# Shaping a minibinder for the ferric uptake regulation protein

How can a small protein grip a surface where charged, polar and oily groups sit side by side? The site considered here, on the ferric uptake regulation protein from Bacillota, mixes lysine and arginine with tyrosine, threonine and leucine. Covering nonpolar atoms is generally favorable, but covering a polar group strips away its water, a cost that a well-placed partner must repay.

Target sequence: MNTTLEKLKERIKDKKYKLTTQRQTILQAFIDAEEKHLCAEDVYVLVKAVAPDIGLATIYRTLDLFTELDLLKRLDFGDGRNRYELNDEEFAHFHHHLICVKCGCVKEFEDDMLETLESIIAKKLNFKTIDHQLKVYGYCGDCQEKMKAEEAAAQKGE

Starting design, a 92-residue minibinder: GYGYSSKLRIFIYSKGKLVDRAILNLYGAKSVYEINEEYDEEIDKILDFLYELVRKSKGKISEKVKKRFEKELKKEMEKNGIYDLTFELELV

Backbone model:
Amino acid sequence: MNTTLEKLKERIKDKKYKLTTQRQTILQAFIDAEEKHLCAEDVYVLVKAVAPDIGLATIYRTLDLFTELDLLKRLDFGDGRNRYELNDEEFAHFHHHLICVKCGCVKEFEDDMLETLESIIAKKLNFKTIDHQLKVYGYCGDCQEKMKAEEAAAQKGE
Amino acid sequence: GYGYSSKLRIFIYSKGKLVDRAILNLYGAKSVYEINEEYDEEIDKILDFLYELVRKSKGKISEKVKKRFEKELKKEMEKNGIYDLTFELELV
Repeated sequence: MNTTLEKLKERIKDKKYKLTTQRQTILQAFIDAEEKHLCAEDVYVLVKAVAPDIGLATIYRTLDLFTELDLLKRLDFGDGRNRYELNDEEFAHFHHHLICVKCGCVKEFEDDMLETLESIIAKKLNFKTIDHQLKVYGYCGDCQEKMKAEEAAAQKGE
Repeated sequence: GYGYSSKLRIFIYSKGKLVDRAILNLYGAKSVYEINEEYDEEIDKILDFLYELVRKSKGKISEKVKKRFEKELKKEMEKNGIYDLTFELELV
């Protein structure tokens, strides 16, 4: 946790991009959050708990700034809402996302199975891979259970 | 519709010099001058207050509503001791 914050601060050692207290609070919310993929309103809820004076426009500005500084990665899962996660440049190919099309929840799948594909690409296509992303769309377990319940209700005439 | 805009642009000045420019709508705020350490906290307060006004208008902003926002924002700036910045609002 402290190592993560120190690592991020080193990437912005240029004093032109010095973190204010408000900016550090917002960054810390990403470090502490259980959910890794936050939209601006998720961040707002987390930050309001510790710094109630920070408003939503400040959150939007800071997320844009952090993306420009490569502290965050902006994610588009096709639902029209920007989500953000900490930019871990050492493990970019570990960002596999499972997207539930019903509730919109996102789960990370951290498996190196795509390294085999990268090796094939390098050998057969003479292409040096620097990054990849895998997105899988479907239904999470909770939504699957809800769909089973809805199907059962419809058969009974509901 | 007629006479309404869903976006509001603000220009923020210090002593006649532009120090920030932002566009606000129901879905967010985006600043063009994102690195201004001297006025960051003041600009945050200005934009946070204005965003709440935009949100309350449900994104329907006429010239009359814009003039009301100008008056309200000036009052809020004075309340927070922000005397060294001025602003202009523009319907987008």

All structures and binding effects described here come from computation and have not been measured in a laboratory.

The site includes target residues Q22, R23, L56, A57, T58, Y60, R61, D64 and L65 in helices, and Y17, K18, T20 and G55 in loops. The binder meets it with its first helix, its third strand and nearby loops. Every mutation is in the binder, and each variant is compared with its parent, the best design up to that point.

## 1. I35L/D40L

With I35L/D40L, predicted binding is much stronger. In the parent, loop residue I35 rests against the target's Y17, while D40, in the first helix, forms salt bridges with the target's R23 and R61. Afterwards L35 has no consistent partner, and L40 only grazes target residues T20, R23 and R61.

The contacts do not explain the gain, and neither mutation can be credited alone. Those salt bridges are evidently dispensable, perhaps because they hardly repay the cost of dehydrating the charges. This variant becomes the parent.

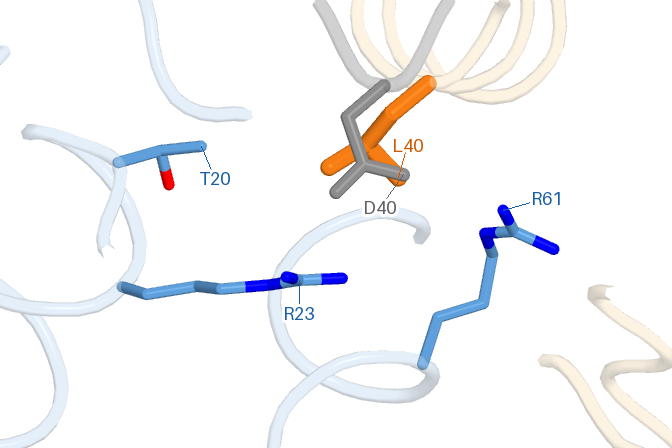
D40L near the target's T20, R23 and R61, with the old side chain in gray, the new one in orange and target residues in blue. The close-ups each come from a single predicted structure, whose polar contacts are dashed; only those that persist from model to model count as bonds in the text.

## 2. L47G

L47G is predicted to weaken binding. The leucine, in the first helix, lies against the target's R61, whereas glycine merely brushes the target's A57. The salt bridge from binder D44 to R61 also disappears. Arginine has a hydrocarbon stem beneath its charged tip, and leucine may support that stem and so position the tip. Glycine can also destabilize a helix.

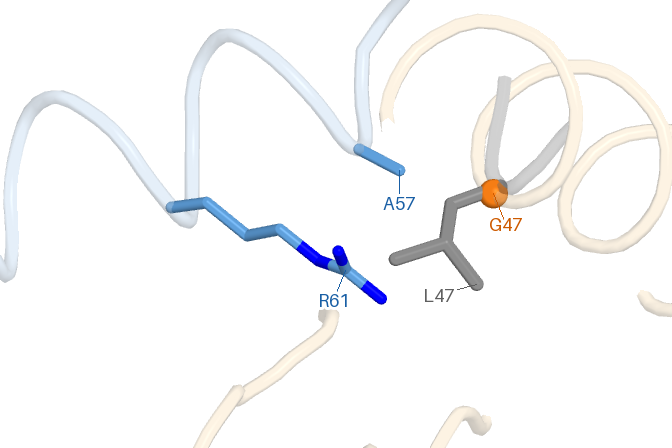
L47G beside the target's A57 and R61.

## 3. D44W

D44W is a much poorer predicted binder. Aspartate in the first helix pairs with the target's R61; tryptophan gives up that salt bridge and presses against the target's Q22, R23 and T58. The likely problem is that a large, mostly nonpolar ring covers polar groups without satisfying them.

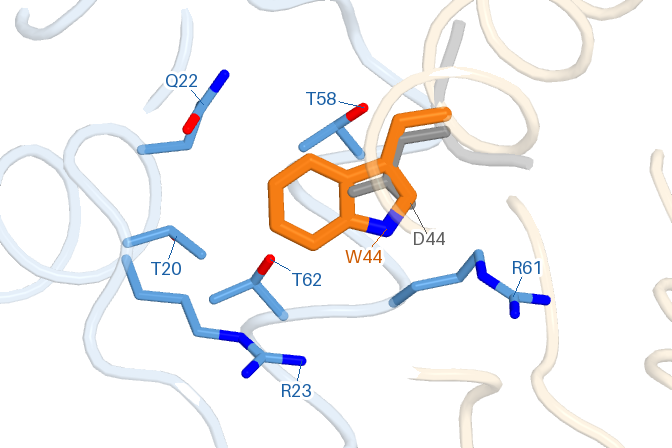
D44W among the target's T20, Q22, R23, T58, R61 and T62.

## 4. D20W/E34R

D20W/E34R comes out far behind in the prediction. In the parent, D20 on the second strand forms a salt bridge with the target's R61, and loop residue E34 skims the target's Y17. The variant cannot be placed reliably, so its contacts are unknown. Removing acids and adding an arginine plausibly suits this positively charged patch poorly, but the mutations' effects cannot be separated.

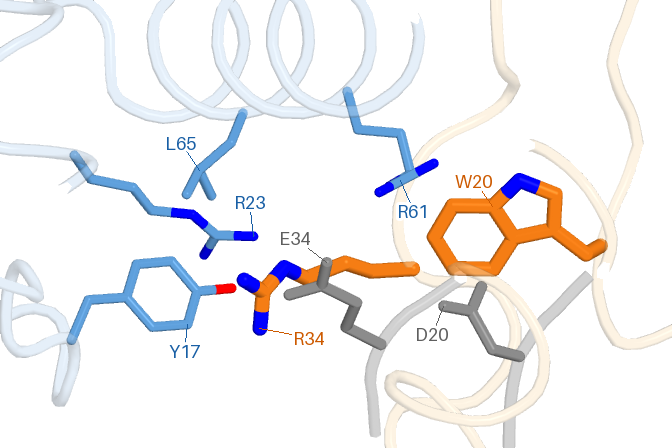
D20W/E34R with the target's Y17, R23, R61 and L65.

## 5. E37Y/D44T

Predicted binding is far weaker for E37Y/D44T. The parent's loop residue E37 lies against the target's Y17 and K18, hydrogen-bonds to the K18 backbone and forms a salt bridge with the target's R23. Binder D44 pairs with the target's R61. Neither replacement can form a salt bridge, which may contribute, although the variant's placement is too uncertain to show what either does.

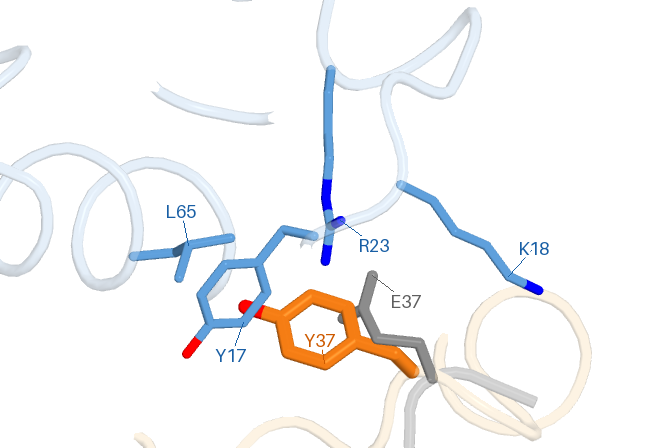
E37Y, with the variant laid onto the parent's pose, near the target's Y17, K18, R23 and L65.

## 6. E34S/L47F

E34S/L47F scores far below the parent in the prediction. Serine loses the faint contact that E34 has with the target's Y17. Phenylalanine still meets the target's R61, as leucine does, and binder S31 gains contact with that arginine too. These small changes do not account for so large a drop. The rigid ring may fit badly, or the lost negative charge may matter.

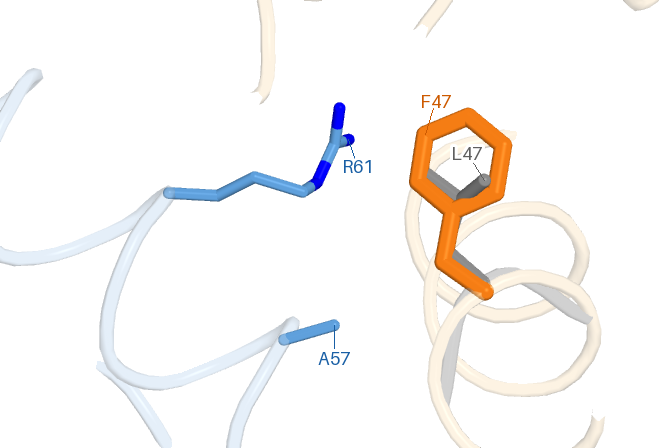
L47F next to the target's A57 and R61.

## 7. G28L/D44Y

G28L/D44Y is predicted to weaken binding sharply. In the parent, G28 on the third strand sits at the edge of the target's Y60, and D44 pairs with the target's R61. No dependable arrangement emerges for the variant. An aromatic ring at binder position 44 echoes D44W, but leucine could also disturb a backbone that needs glycine's flexibility.

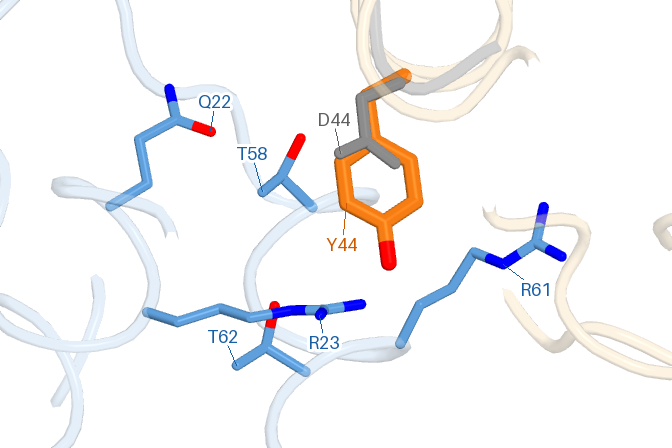
D44Y with the target's Q22, R23, T58, R61 and T62.

## 8. Y27F/L47M

Y27F/L47M leaves predicted binding about the same. Binder loop residue 27 hydrogen-bonds to the target's Y60 through its backbone, so the bond survives removal of the tyrosine hydroxyl. Methionine takes over leucine's contact with the target's R61, suggesting that a flexible nonpolar chain of similar size can do the same job. The parent is retained.

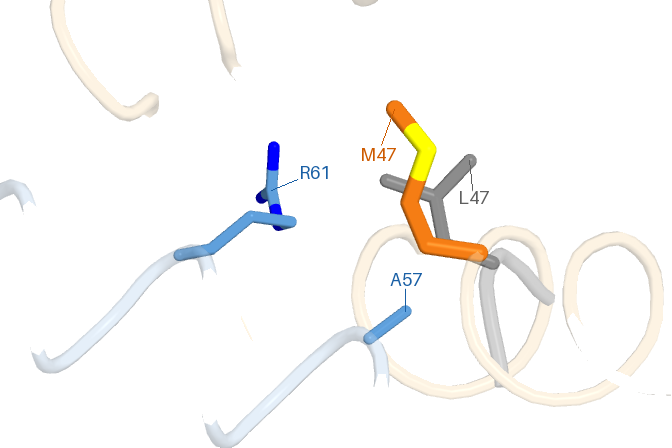
L47M alongside the target's A57 and R61.

## 9. A29L/R55Y

A29L/R55Y is a poorer predicted binder. On the third strand, A29 nestles against the target's A57 and Y60; leucine keeps these contacts and reaches the target's R61. In the first helix, tyrosine loses the marginal contact of R55 with the target's L56.

Binder Y51, meanwhile, loses touch with the target's A57 and Y60. Leucine may be crowding it off that shared patch, though R55Y could also contribute.

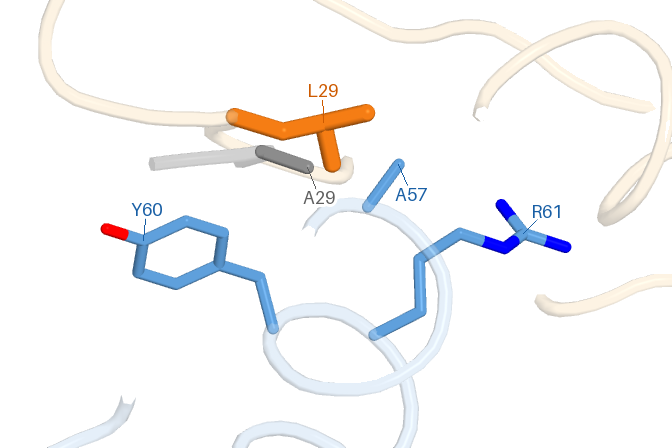
A29L against the target's A57, Y60 and R61.

## 10. G28P/E34R

G28P/E34R comes out behind in the prediction. Proline, like glycine, only skirts the target's Y60, and it also grazes the target's G80. Arginine exchanges the faint contact of E34 with target Y17 for contact with target L65 and a salt bridge to target E68, but approaches the like-charged target R23. Binder A29 also loses the target's A57. Charge repulsion or a proline-distorted strand could outweigh the new salt bridge.

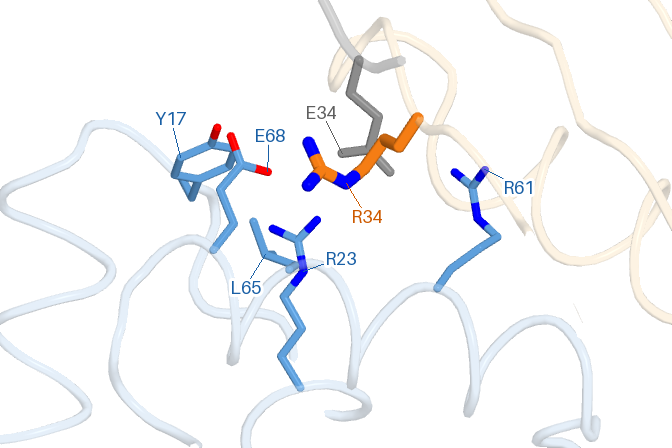
E34R amid the target's Y17, R23, R61, L65 and E68.

## 11. R55M

R55M is predicted to strengthen binding. The arginine, in the first helix, makes only glancing contact with the target's L56, and methionine has no lasting contact at all. Elsewhere, binder L35 settles against the target's R61. The benefit therefore seems indirect, perhaps from a small adjustment in fit or from less positive charge near a basic site. R55M is carried into the new parent.

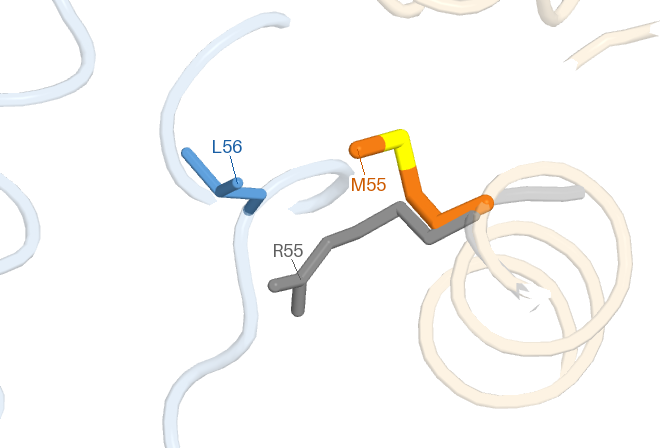
R55M near the target's L56.

## 12. D48M/Y51L

For D48M/Y51L, predicted binding is much weaker. Both residues lie in the first helix. D48 hydrogen-bonds to the backbone of target residues G55, A57 and T58 and to the T58 side chain, while Y51 covers the target's L56 and A57. Methionine offers only nonpolar contact with L56 and A57, and leucine meets the target's Y60.

The binder shifts. Its A29 and S31 now touch target R61, and its K30 touches target D64, but Y27 loses its hydrogen bond to target Y60 and A29 leaves target A57 and Y60. Aspartate is well suited to the exposed backbone NH groups at the start of a helix, so D48 probably helps fix the binder's position, although Y51L may share the blame.

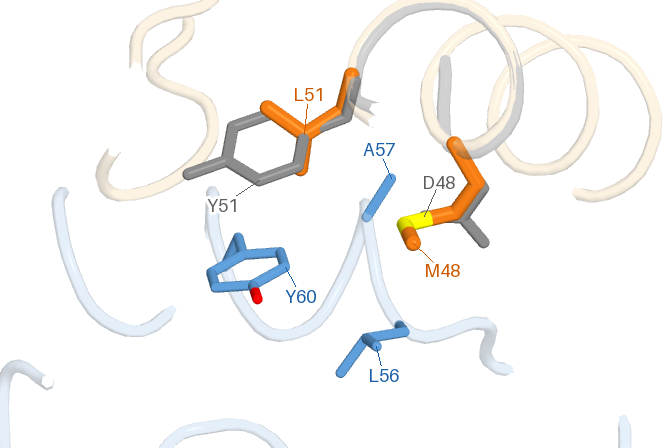
D48M/Y51L, with the old binder laid onto the new pose, beside the target's L56, A57 and Y60.

## 13. D44N

D44N is a better predicted binder. Aspartate touches the target's T58 and forms a salt bridge with the target's R61. Asparagine keeps the T58 contact and hydrogen-bonds to both R61 and the target's Q22. Its amide is nearly the same size, can donate as well as accept hydrogen bonds, and costs less to bury. Taken with D44W, this suggests that a compact polar fit matters more here than charge. The variant becomes the parent.

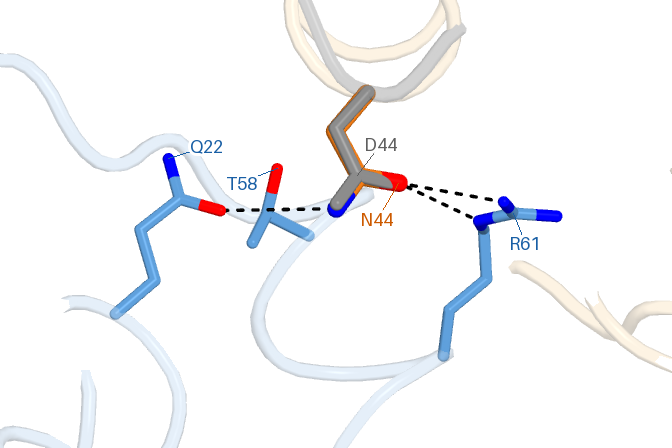
D44N with the target's Q22, T58 and R61.

## 14. E37M

E37M scores far below the parent in the prediction. The glutamate touches the target's Y17, hydrogen-bonds to the backbone of target K18 and pairs with target R23. Methionine keeps none of this, and binder L35 loses the target's L65 as well. Since methionine has similar reach, the carboxylate is probably what fastens this loop. This single mutation also suggests that losing E37 contributes to the E37Y/D44T result.

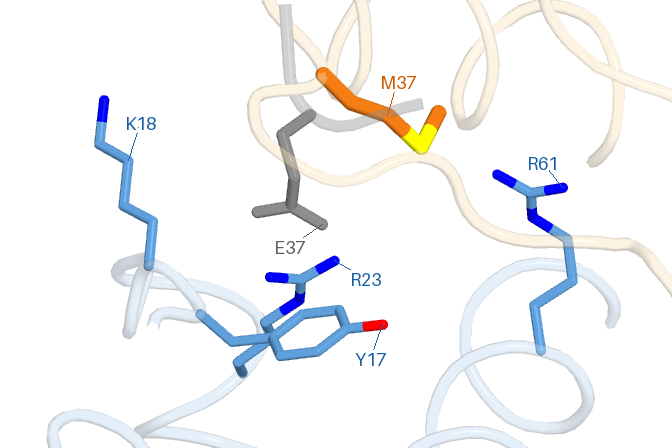
E37M near the target's Y17, K18, R23 and R61.

## 15. Y2P/A22S

Y2P/A22S comes out about level in the prediction. Binder position 2, in a loop, has no persistent target contact with either side chain. On the second strand, alanine and serine alike remain at the fringe of the target's R61. The interface appears little affected, and the parent stays.

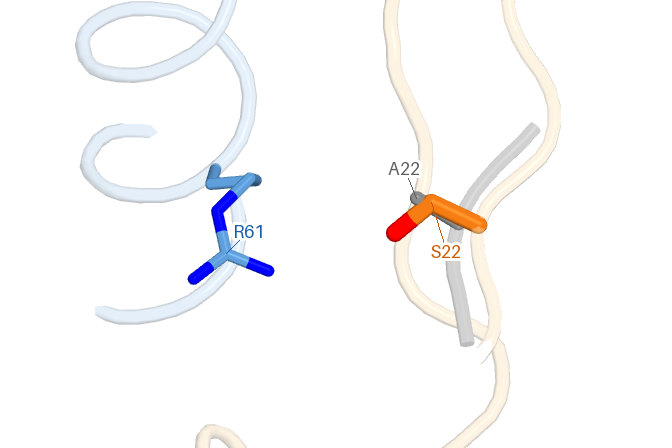
A22S near the target's R61.

## 16. A29E/S31N

Predicted binding is weaker with A29E/S31N. On the third strand, A29 fits against the target's A57 and Y60, and S31 lightly touches the target's R61; neither replacement holds a contact. Binder N44 also loses its hydrogen bond to R61, and binder Y51 loses A57. A charged glutamate probably suits the snug nonpolar patch poorly, though the effect of S31N is not isolated.

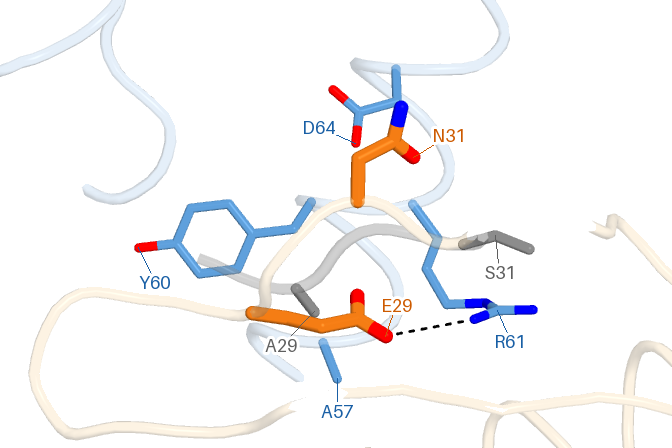
A29E/S31N with the target's A57, Y60, R61 and D64.

## 17. F11S

F11S makes no clear difference to predicted binding. Neither side chain at this first-strand position engages the target consistently, which fits the outcome. That does not establish that the binder would fold equally well without the phenylalanine. The mutation is not kept.

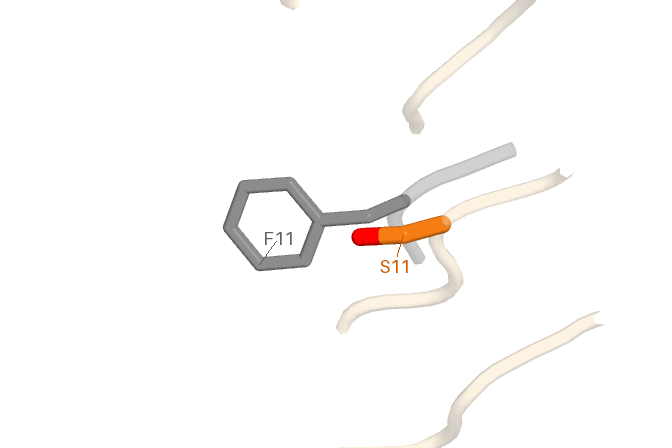
F11S, with no target residue close enough to be drawn.

## What this target asks of a binder

The best design is variant 13, carrying I35L/D40L/D44N/R55M. Its predicted binding is much stronger than that of the starting design, and its interface is modelled with confidence.

Final sequence: GYGYSSKLRIFIYSKGKLVDRAILNLYGAKSVYELNEEYLEEINKILDFLYELVMKSKGKISEKVKKRFEKELKKEMEKNGIYDLTFELELV

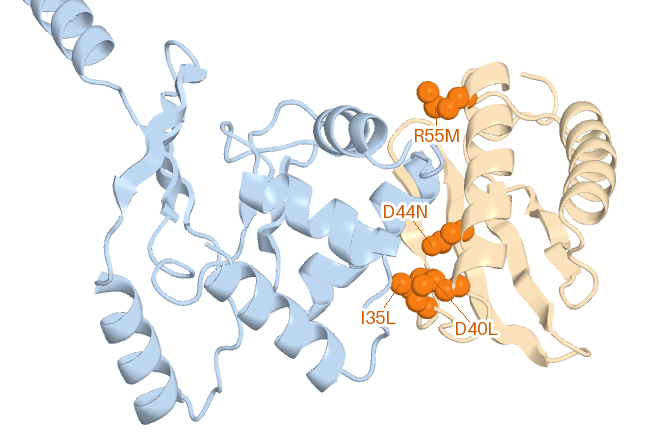
The whole final complex, with the target in pale blue, the binder in pale orange and side chains that differ from the start as orange spheres.

The predictions favor precisely placed polar groups. Binder position 37 prefers glutamate, which links the target's K18 backbone and R23. Position 44 does best with asparagine between the target's Q22 and R61. Aspartate at 48 meets the backbone around target G55, A57 and T58, and aspartate at 20 pairs with target R61, though each is changed only alongside another mutation.

Around these, the modelled interface favors nonpolar side chains of fitting size. Binder A29 and Y51 share the target's A57 and Y60, with the backbone of binder residue 27 also bonding to Y60. Leucine, or apparently methionine, at 47 supports target R61, and leucine at 35 covers target R61 and L65. Leucine at 40 and methionine at 55 accompany predicted gains without close contacts of their own.

The predictions argue against aromatic bulk at binder position 44, glycine at 47 and loss of the acid at 37. Less certainly, they disfavor larger or charged residues at 29, arginine at 34 and nonpolar replacement of D48. An added contact or salt bridge is no guarantee of stronger predicted binding, particularly when neighboring interactions are lost.